Designing a minibinder against a cupin domain

The binder covered a patch of loops and short strand segments on a cupin domain-containing protein from Leyella lascolaii. This surface offered histidine rings, exposed backbone groups, a proline beside a threonine, and a few small hydrophobic side chains. All structures here were computed, and every statement about binding is a prediction drawn from a modeled interface, not a measurement.

Target sequence: MRKADLNSIAPQPTSHGCGMKRVLVSNGDVSSPVTQIAVTSLVKGERTGRHSHPTMDEFFLVRRGSIRITVGEDTEVFGADGFVSVPAGTAHEMEAVTDCEILTIGCAVV

Starting binder, 89 residues: QDYRIKVELKKFSSLSDDVQKIIAKVMKEYAKKKGLSSENDKMELTDDQFAELFEIILKEVRKNLGPKFSKSEERKLKREFANIDQQQF

The predicted pose of the binder on its target:
């Protein structure tokens, strides 16, 4: 059993050059194809670059605030409880409209 | 060009020796073909190059090992690629 208190996890930088993440599950913690489960925090105006993940799906649930998410050519602003999935190989990017927190899940396509 | 994905041969150490040998060979050939550094069995790739390398490795492993390459080991190989995909600087 893995359990954690999100408020007790020290934030660390994301690999995107902006934002902070609190990792709940890493690839080494599970036998399933999950690569990471984390809560990502962005400050208003922070953005990821456009990128894709050829070998994994990603899933995003907005916990608070609002964020503009582009998946392929489709752009939408998501508020709290907003959800979007990004299939493997699909280009995507994000821009925080307000300070926001996003539950982020990565899963290998096996 | 954004070379954000670092592929290292040691990331595949949980796979059989035969699979690892094929991966090492393909990585060296791919790096040579693309004019990339492959020193110490490491190379840095764009997203597109990573996708291409992944497909070439799967093809070569299937071709060279045939029935010896189990579905279970194929899933493990795909998971290791996704773990690399997840890791970024």
């Amino acid at each position: 059993m893995r359990k954690a208190d999100l408020n007790s996890i020290a934030p660390q930088p994301t690999s995107h050059g902006c934002g902070m993440k609190r990792v709940l599950v890493s690839n080494g913690d599970v036998s399933s194809p999950v690569t990471q489960i984390a809560v990502t925090s962005l400050v208003k105006g922070e953005r990821t670059g456009r990128h894709s993940h050829p070998t994994m799906d990603e899933f995003f649930l907005v916990r608070r605030g609002s964020i503009r998410i582009t998946v392929g050519e489709d752009t939408e602003v998501f508020g709290a409880d907003g959800f979007v999935s990004v299939p493997a190989g699909t280009a995507h990017e994000m821009e925080a409209v307000t300070d926001c927190e996003i539950l982020t899940i990565g899963c290998a396509v096996v | 060009q954004d070379y954000r994905i670092k592929v290292e041969l040691k990331k595949f150490s949980s796979l059989s020796d035969d699979v690892q040998k094929i991966i090492a060979k393909v990585m060296k050939e791919y790096a040579k073909k693309k004019g990339l550094s492959s020193e110490n069995d490491k190379m840095e790739l764009t997203d597109d190059q990573f996708a291409e390398l992944f497909e070439i490795i799967l093809k070569e492993v299937r071709k060279n090992l045939g029935p010896k390459f189990s579905k279970s080991e194929e899933r493990k190989l795909k998971r290791e690629f996704a773990n690399i995909d997840q890791q970024q600087f």

At the start, the binder's second helix lay against the target's Ser52, Pro54 and Thr55, while its third reached from Val110 to Asn27, His53 and Gln36. Each step changed the incumbent, the best design up to that point, and was compared with it.

Step 1. The variant with Asp85→Gln and Gln88→His was predicted to bind far less strongly than the incumbent. Asp85, in the third helix, had hydrogen-bonded to the target's His53 and Thr55, while Gln88 had only grazed the target's Ser15. The variant could not be placed reliably, so its contacts were unknown. A longer, neutral glutamine may have suited the aspartate's site poorly, but the two changes were not separated.

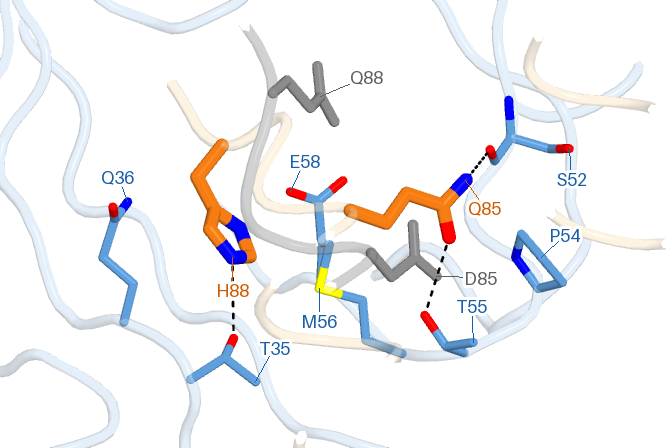
Asp85→Gln and Gln88→His near the target's Ser52, Pro54, Thr55 and Met56, with old side chains in gray, new ones in orange and target residues in blue. The close-ups each come from a single predicted structure, whose polar contacts are dashed; the text follows the consensus of the predictions, so the two can differ.

Step 2. When Asp47→Met, Arg75→Ile, Asp85→Asn and Phe89→Tyr were introduced, the modeled complex was much weaker, with no dependable docking position. Asp47 had hydrogen-bonded to the backbone of the target's Ser52, Arg75 had rested on its Val110, and Phe89 had brushed its Ser15 and His16. Three charges disappeared together, including that of Asp85, so no single change could be blamed.

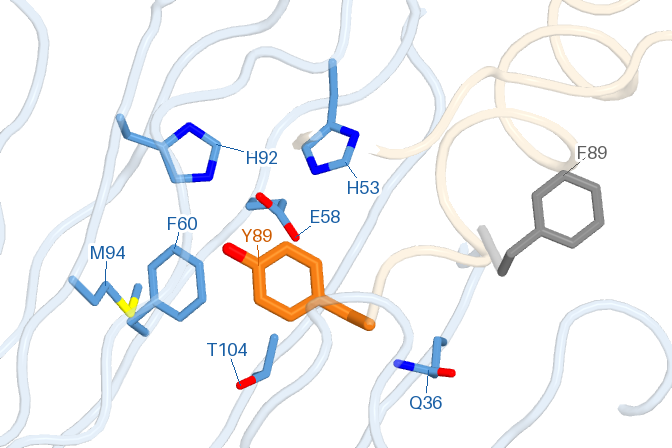
Phe89→Tyr, with the variant laid onto the earlier design's pose, and the target's Gln36, His53, Glu58 and His92.

Step 3. The predicted affinity conferred by Arg4→Phe, Arg79→Ala, Ala82→Leu and Gln86→His trailed the incumbent's by a wide margin. Arg79 had bonded to the target's backbone at Asn27, Val30 and Ser32, which an alanine side chain cannot do. Ala82 had nestled against the target's Thr55 and Ala108, Gln86 had bonded to its Thr35, and Arg4 had skimmed its His51. Lost hydrogen bonds and crowding by leucine were both plausible, but no trustworthy complex emerged to check.

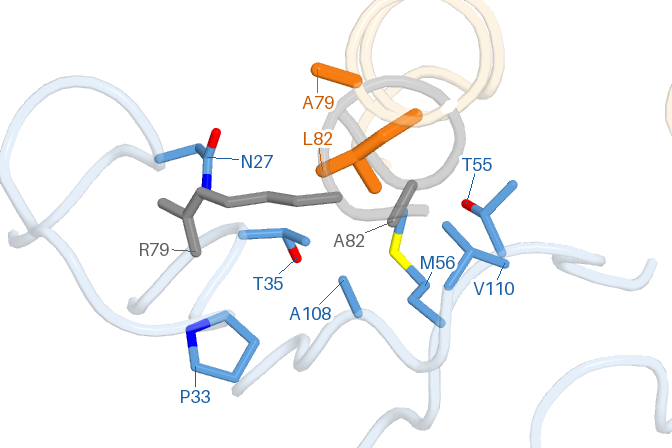
Ala82→Leu and Arg79→Ala beside the target's Asn27, Pro33, Thr55 and Ala108.

Step 4. The Phe50→Met variant was expected to bind much less strongly than the incumbent. From the second helix, the phenyl ring had covered the target's Pro54 and Thr55; with methionine, the binder's placement became uncertain. Aromatic rings stack well on proline, and this lone change suggested that a flexible hydrophobic chain was a poor substitute.

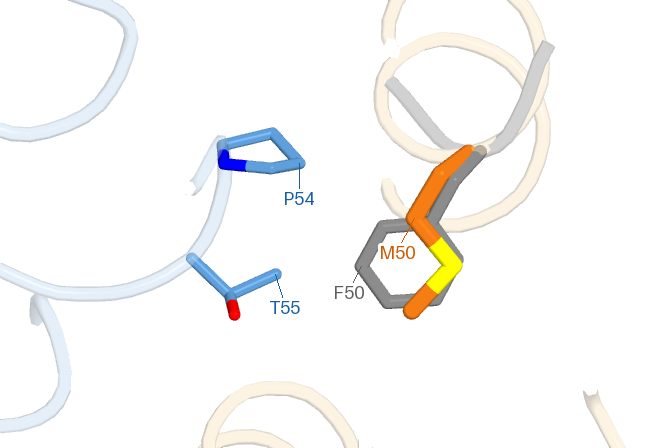
Phe50→Met next to the target's Pro54 and Thr55.

Step 5. With Ala51→Gly in the second helix, the computed complex was tighter. Alanine's methyl group had pressed against the target's Pro54, which glycine hardly reached, and the binder's Arg75 also left the target's Val110. These lost contacts did not explain the gain, though removing the methyl may have let neighboring residues settle better. Gly51 was carried forward.

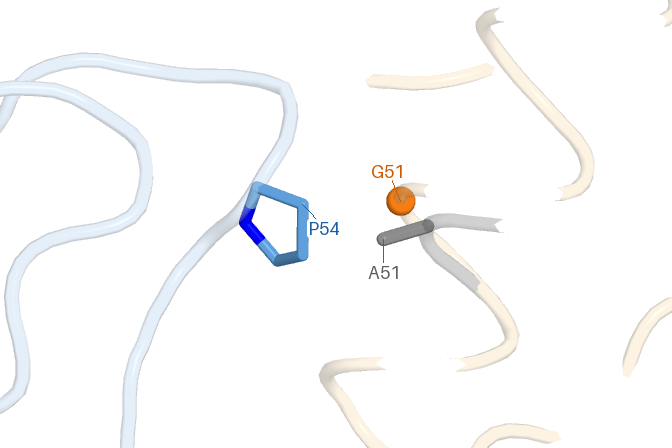
Ala51→Gly next to the target's Pro54.

Step 6. The affinity predicted for Arg79→Lys with Phe89→Met exceeded the incumbent's. Arginine had bonded to the target's backbone at Asn27, Val30 and Ser32. Lysine bonded to the Asn27 side chain and the backbone of Ser32 and Val34, its compact charged tip perhaps fitting well among the loop's oxygens. At the binder's tail, Phe89 had by now been lying against the target's His16, His51 and His53, whereas methionine merely grazed Ser15. Lysine looked the likelier contributor, but was not tested alone. Both changes were kept.

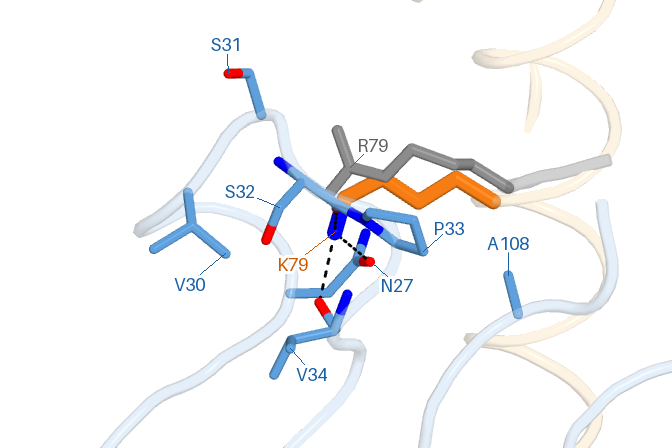
Arg79→Lys among the target's Asn27, Val30, Ser32 and Val34.

Step 7. The Asp85→Asn variant was predicted to bind far less strongly than the incumbent. Asparagine preserved the side-chain hydrogen bonds to the target's His53 and Thr55, although the binder's backbone bonds from position 85 to His53 and from Ala82 to Thr55 vanished. Since the two side chains are nearly the same size, the result pointed to the carboxylate itself, whose charge can strengthen hydrogen bonds. That reading also fitted steps 1 and 2.

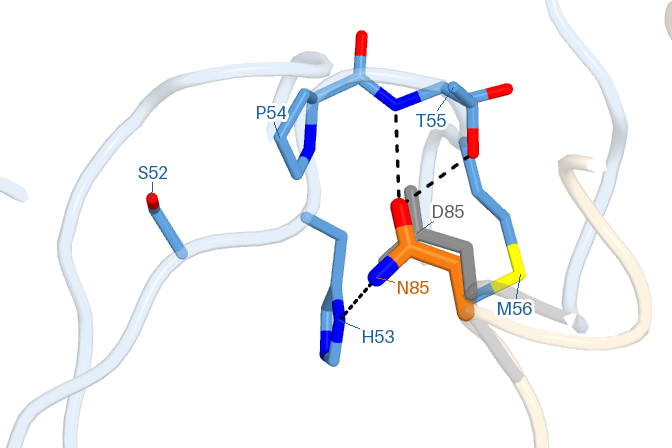
Asp85→Asn beside the target's His53, Thr55 and Met56.

Step 8. When Phe50→Leu and Phe81→Ile were introduced, the modeled complex was weaker. Leu50 still met the target's Pro54 but no longer reached Thr55. In the third helix, Ile81 stayed against that threonine, but the backbone hydrogen bond made by Phe81 was gone. The smaller branched side chains probably covered this patch less well than the rings, though their shares of the loss were unknown.

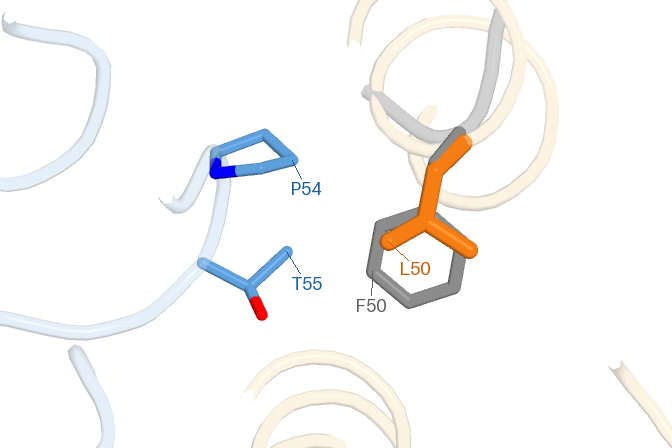
Phe50→Leu next to the target's Pro54 and Thr55.

Step 9. The expected affinity with Phe54→Leu and Gln86→Ala fell below the incumbent's. The binder's Phe54 had leaned on the target's Thr55, which leucine scarcely reached. Gln86 had spanned the target's Gln36 and Met56, and alanine retained only Met56. The binder's Lys79 also lost the Asn27 side chain. Either shortening could have cost useful buried surface.

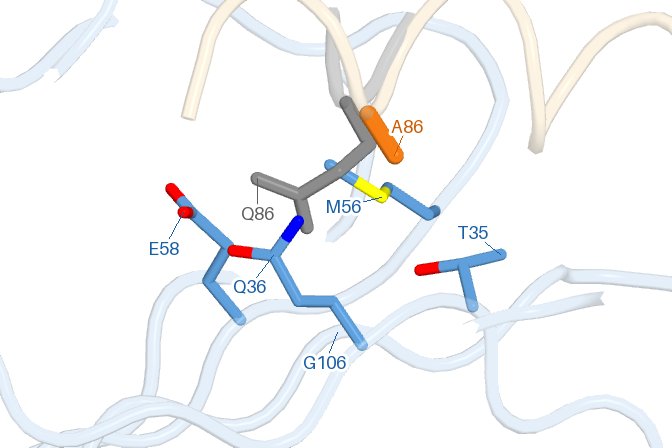
Gln86→Ala near the target's Thr35, Gln36 and Met56.

Step 10. The variant carrying Lys79→Leu, Glu80→Thr, Asp85→Val and Gln88→Tyr was computed to bind far less strongly than the incumbent. Leu79 touched the target's Asn27 and Pro33, and Val85 its His53, but neither side chain could supply the old hydrogen bonds. Thr80 lost glutamate's faint contact with Asn27, and Tyr88 lay against the target's Ser15 without the earlier backbone bond. The binder moved, pulling Phe50 off the target's Pro54 and Thr55. Hydrophobic contact apparently could not replace the polar anchors.

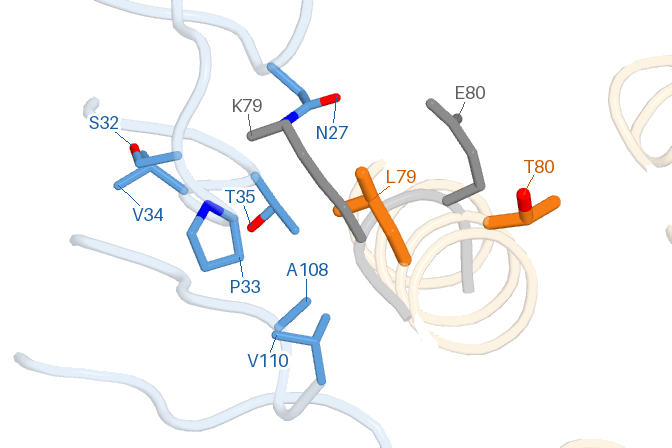
Lys79→Leu and Glu80→Thr near the target's Asn27, Ser32, Pro33 and Val34.

Step 11. With Ile5→Phe in the binder's first strand, the predicted strength of the complex was essentially no different. Isoleucine had made no lasting contact, while the ring reached the target's Pro54. The binder's Asp47 and Gln86 also gained hydrogen bonds, to Ser52 and Thr35 respectively. More contacts did not bring a better result, and the incumbent stayed.

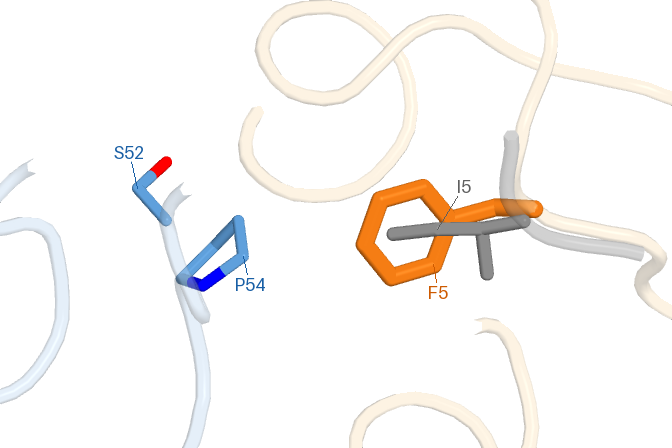
Ile5→Phe near the target's Ser52 and Pro54.

Step 12. The modeled affinity conferred by Arg4→Tyr, Phe50→Ile, Asn83→Ile and Gln86→Phe lagged far behind the incumbent's. Tyr4 gave up arginine's contact with the target's His51, and Ile50, like leucine before it, held Pro54 but lost Thr55. Ile83 remained against the target's Asn27, and Phe86 added contact with Thr35, while the binder's Lys79 lost its bonds to Asn27 and Val34. The missing ring at 50 was one suspect, and hydrophobic groups beside polar target residues were another.

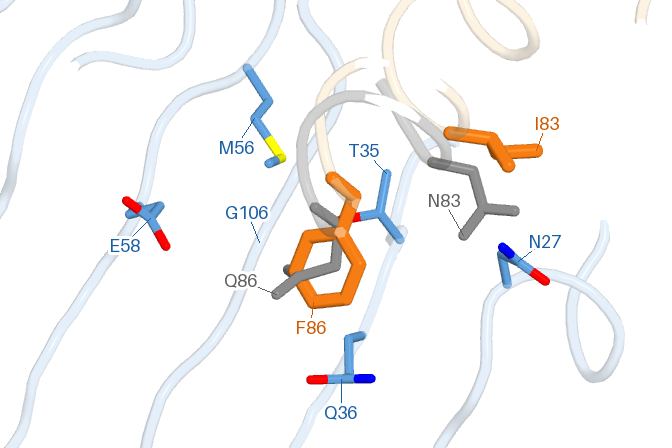
Gln86→Phe and Asn83→Ile facing the target's Asn27, Thr35, Gln36 and Met56.

Step 13. The variant with Gln1→Ser, Ser13→Ala, Phe50→Tyr and Lys78→Arg was predicted to bind more strongly than the incumbent. Unlike glutamine, Ser1 hydrogen-bonded to the backbone of the target's Arg50, and the binder's nearby Tyr3 settled against Gly49 and His51, bonding to the Gly49 backbone. Tyr50 kept a ring over the target's Pro54 and Thr55, Arg78 lay on Val110 as lysine had, and position 13 stayed off the interface. The newly engaged amino terminus may have explained the gain, but no change was isolated. All four were carried forward.

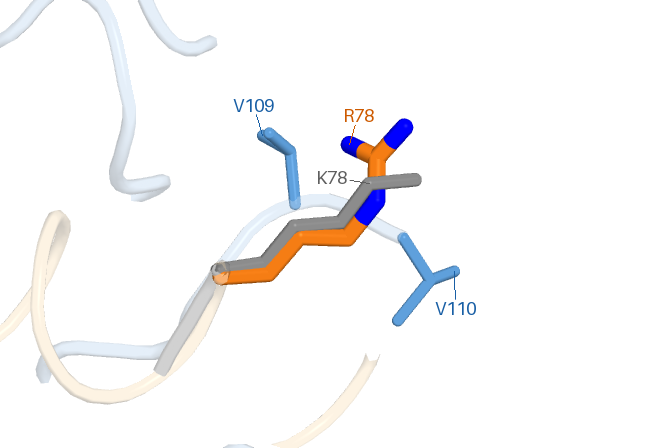
Lys78→Arg beside the target's Val109 and Val110.

Step 14. When Asn83→Met and Gln87→Leu were introduced, the computed complex was much weaker. Met83 kept the contact with the target's Asn27 and extended to Thr35, while Leu87, like glutamine, only brushed Ser15. Meanwhile, the binder's Ser1, Glu80 and Gln86 lost hydrogen bonds to Arg50, Asn27 and Thr35 respectively. Methionine may have disturbed its polar neighbors, though leucine's part could not be excluded.

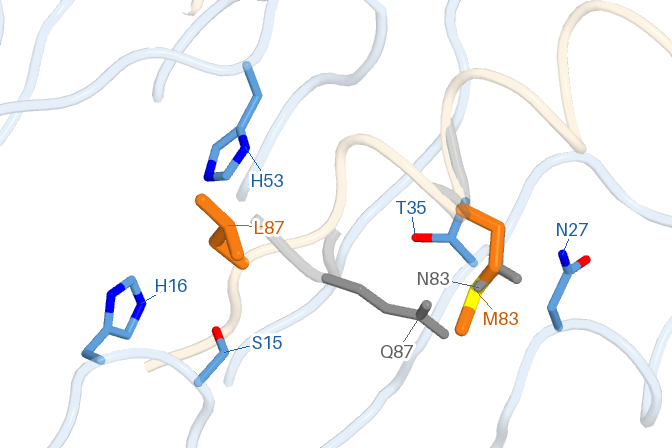
Asn83→Met and Gln87→Leu near the target's Ser15, Asn27 and Thr35.

Step 15. The predicted affinity with Ile5→Phe and Ala82→Asn trailed the incumbent's. Phe5 again met the target's Pro54. Ala82 had fitted against the target's Met56 and Ala108; asparagine bonded to Thr35 and Thr55 but left Met56. The binder changed position, and its Ser1 and Tyr3 lost their bonds to the target's backbone. Since Ile5→Phe had been neutral in an earlier design, extra bulk at 82 was the likelier cause.

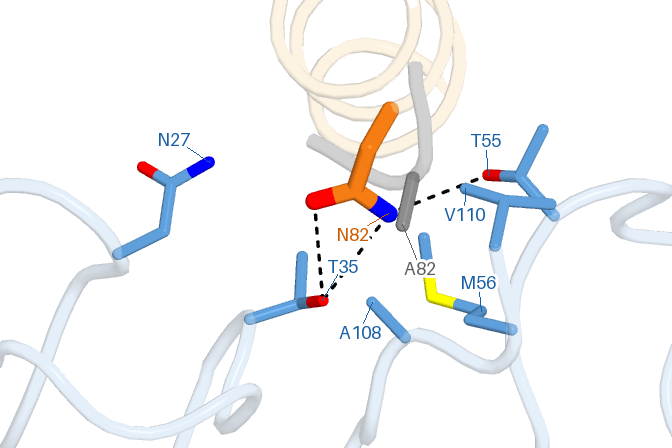
Ala82→Asn among the target's Thr35, Thr55, Met56 and Ala108.

Step 16. The variant with Tyr3→Gln and Asn83→Glu was expected to bind far less strongly than the incumbent. Tyr3 had lain against the target's His16, Gly49 and His51 and bonded to the Gly49 backbone; glutamine kept only a glancing contact with His51. Glu83 still touched the target's Asn27, but the binder's Glu80 and Gln86 again lost their bonds to Asn27 and Thr35. Both the missing ring and the longer, charged residue at 83 could have mattered.

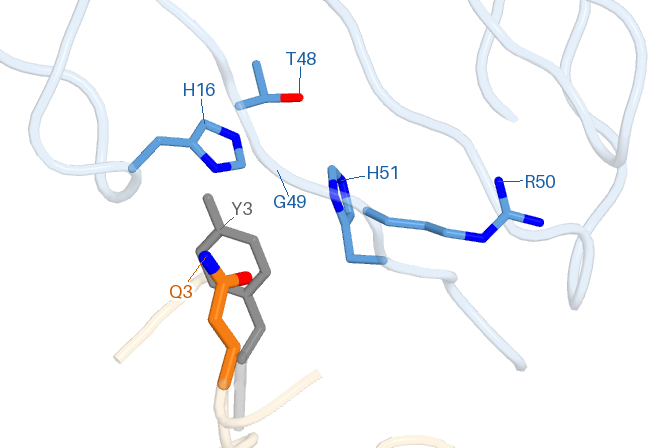
Tyr3→Gln near the target's His16, Gly49 and His51.

The best design overall came from step 13. It carried Gln1→Ser, Ser13→Ala, Phe50→Tyr, Ala51→Gly, Lys78→Arg, Arg79→Lys and Phe89→Met, and was predicted to bind far more strongly than the start, with a confidently modeled interface.

Final binder: SDYRIKVELKKFASLSDDVQKIIAKVMKEYAKKKGLSSENDKMELTDDQYGELFEIILKEVRKNLGPKFSKSEERKLRKEFANIDQQQM

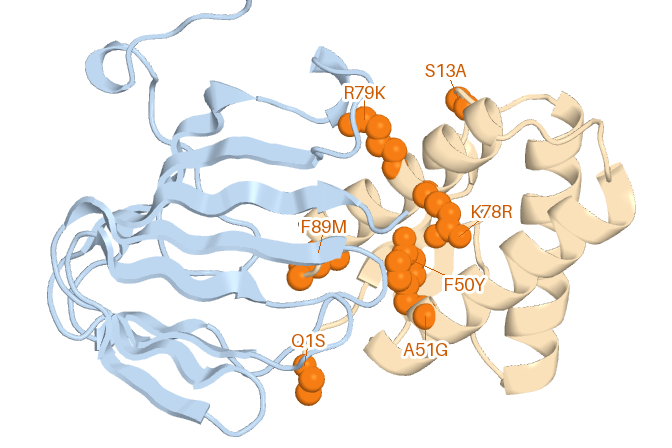
The whole final complex, with the target in pale blue, the binder in pale orange and side chains that differ from the start as orange spheres.

The predictions favored a binder that combined polar anchors with aromatic cover. Single changes gave the clearest support for aspartate at binder position 85, facing the target's His53 and Thr55, and for a ring at 50 over Pro54 and Thr55, with glycine beside it at 51. Grouped changes pointed, less firmly, to lysine at 79 for the target's Asn27 to Val34 stretch, phenylalanines at 54 and 81 around Thr55, and a small alanine at 82. They also favored keeping the binder's Asn83 and Gln86 against the target's Asn27, Thr35 and Gln36, and its Tyr3 against His16, Gly49 and His51.

The predictions argued against neutralizing position 85, putting aliphatic side chains at 50, enlarging 82, or trading the third helix's polar contacts for hydrophobic ones. An added contact was not enough on its own, especially when established hydrogen bonds were lost along the way.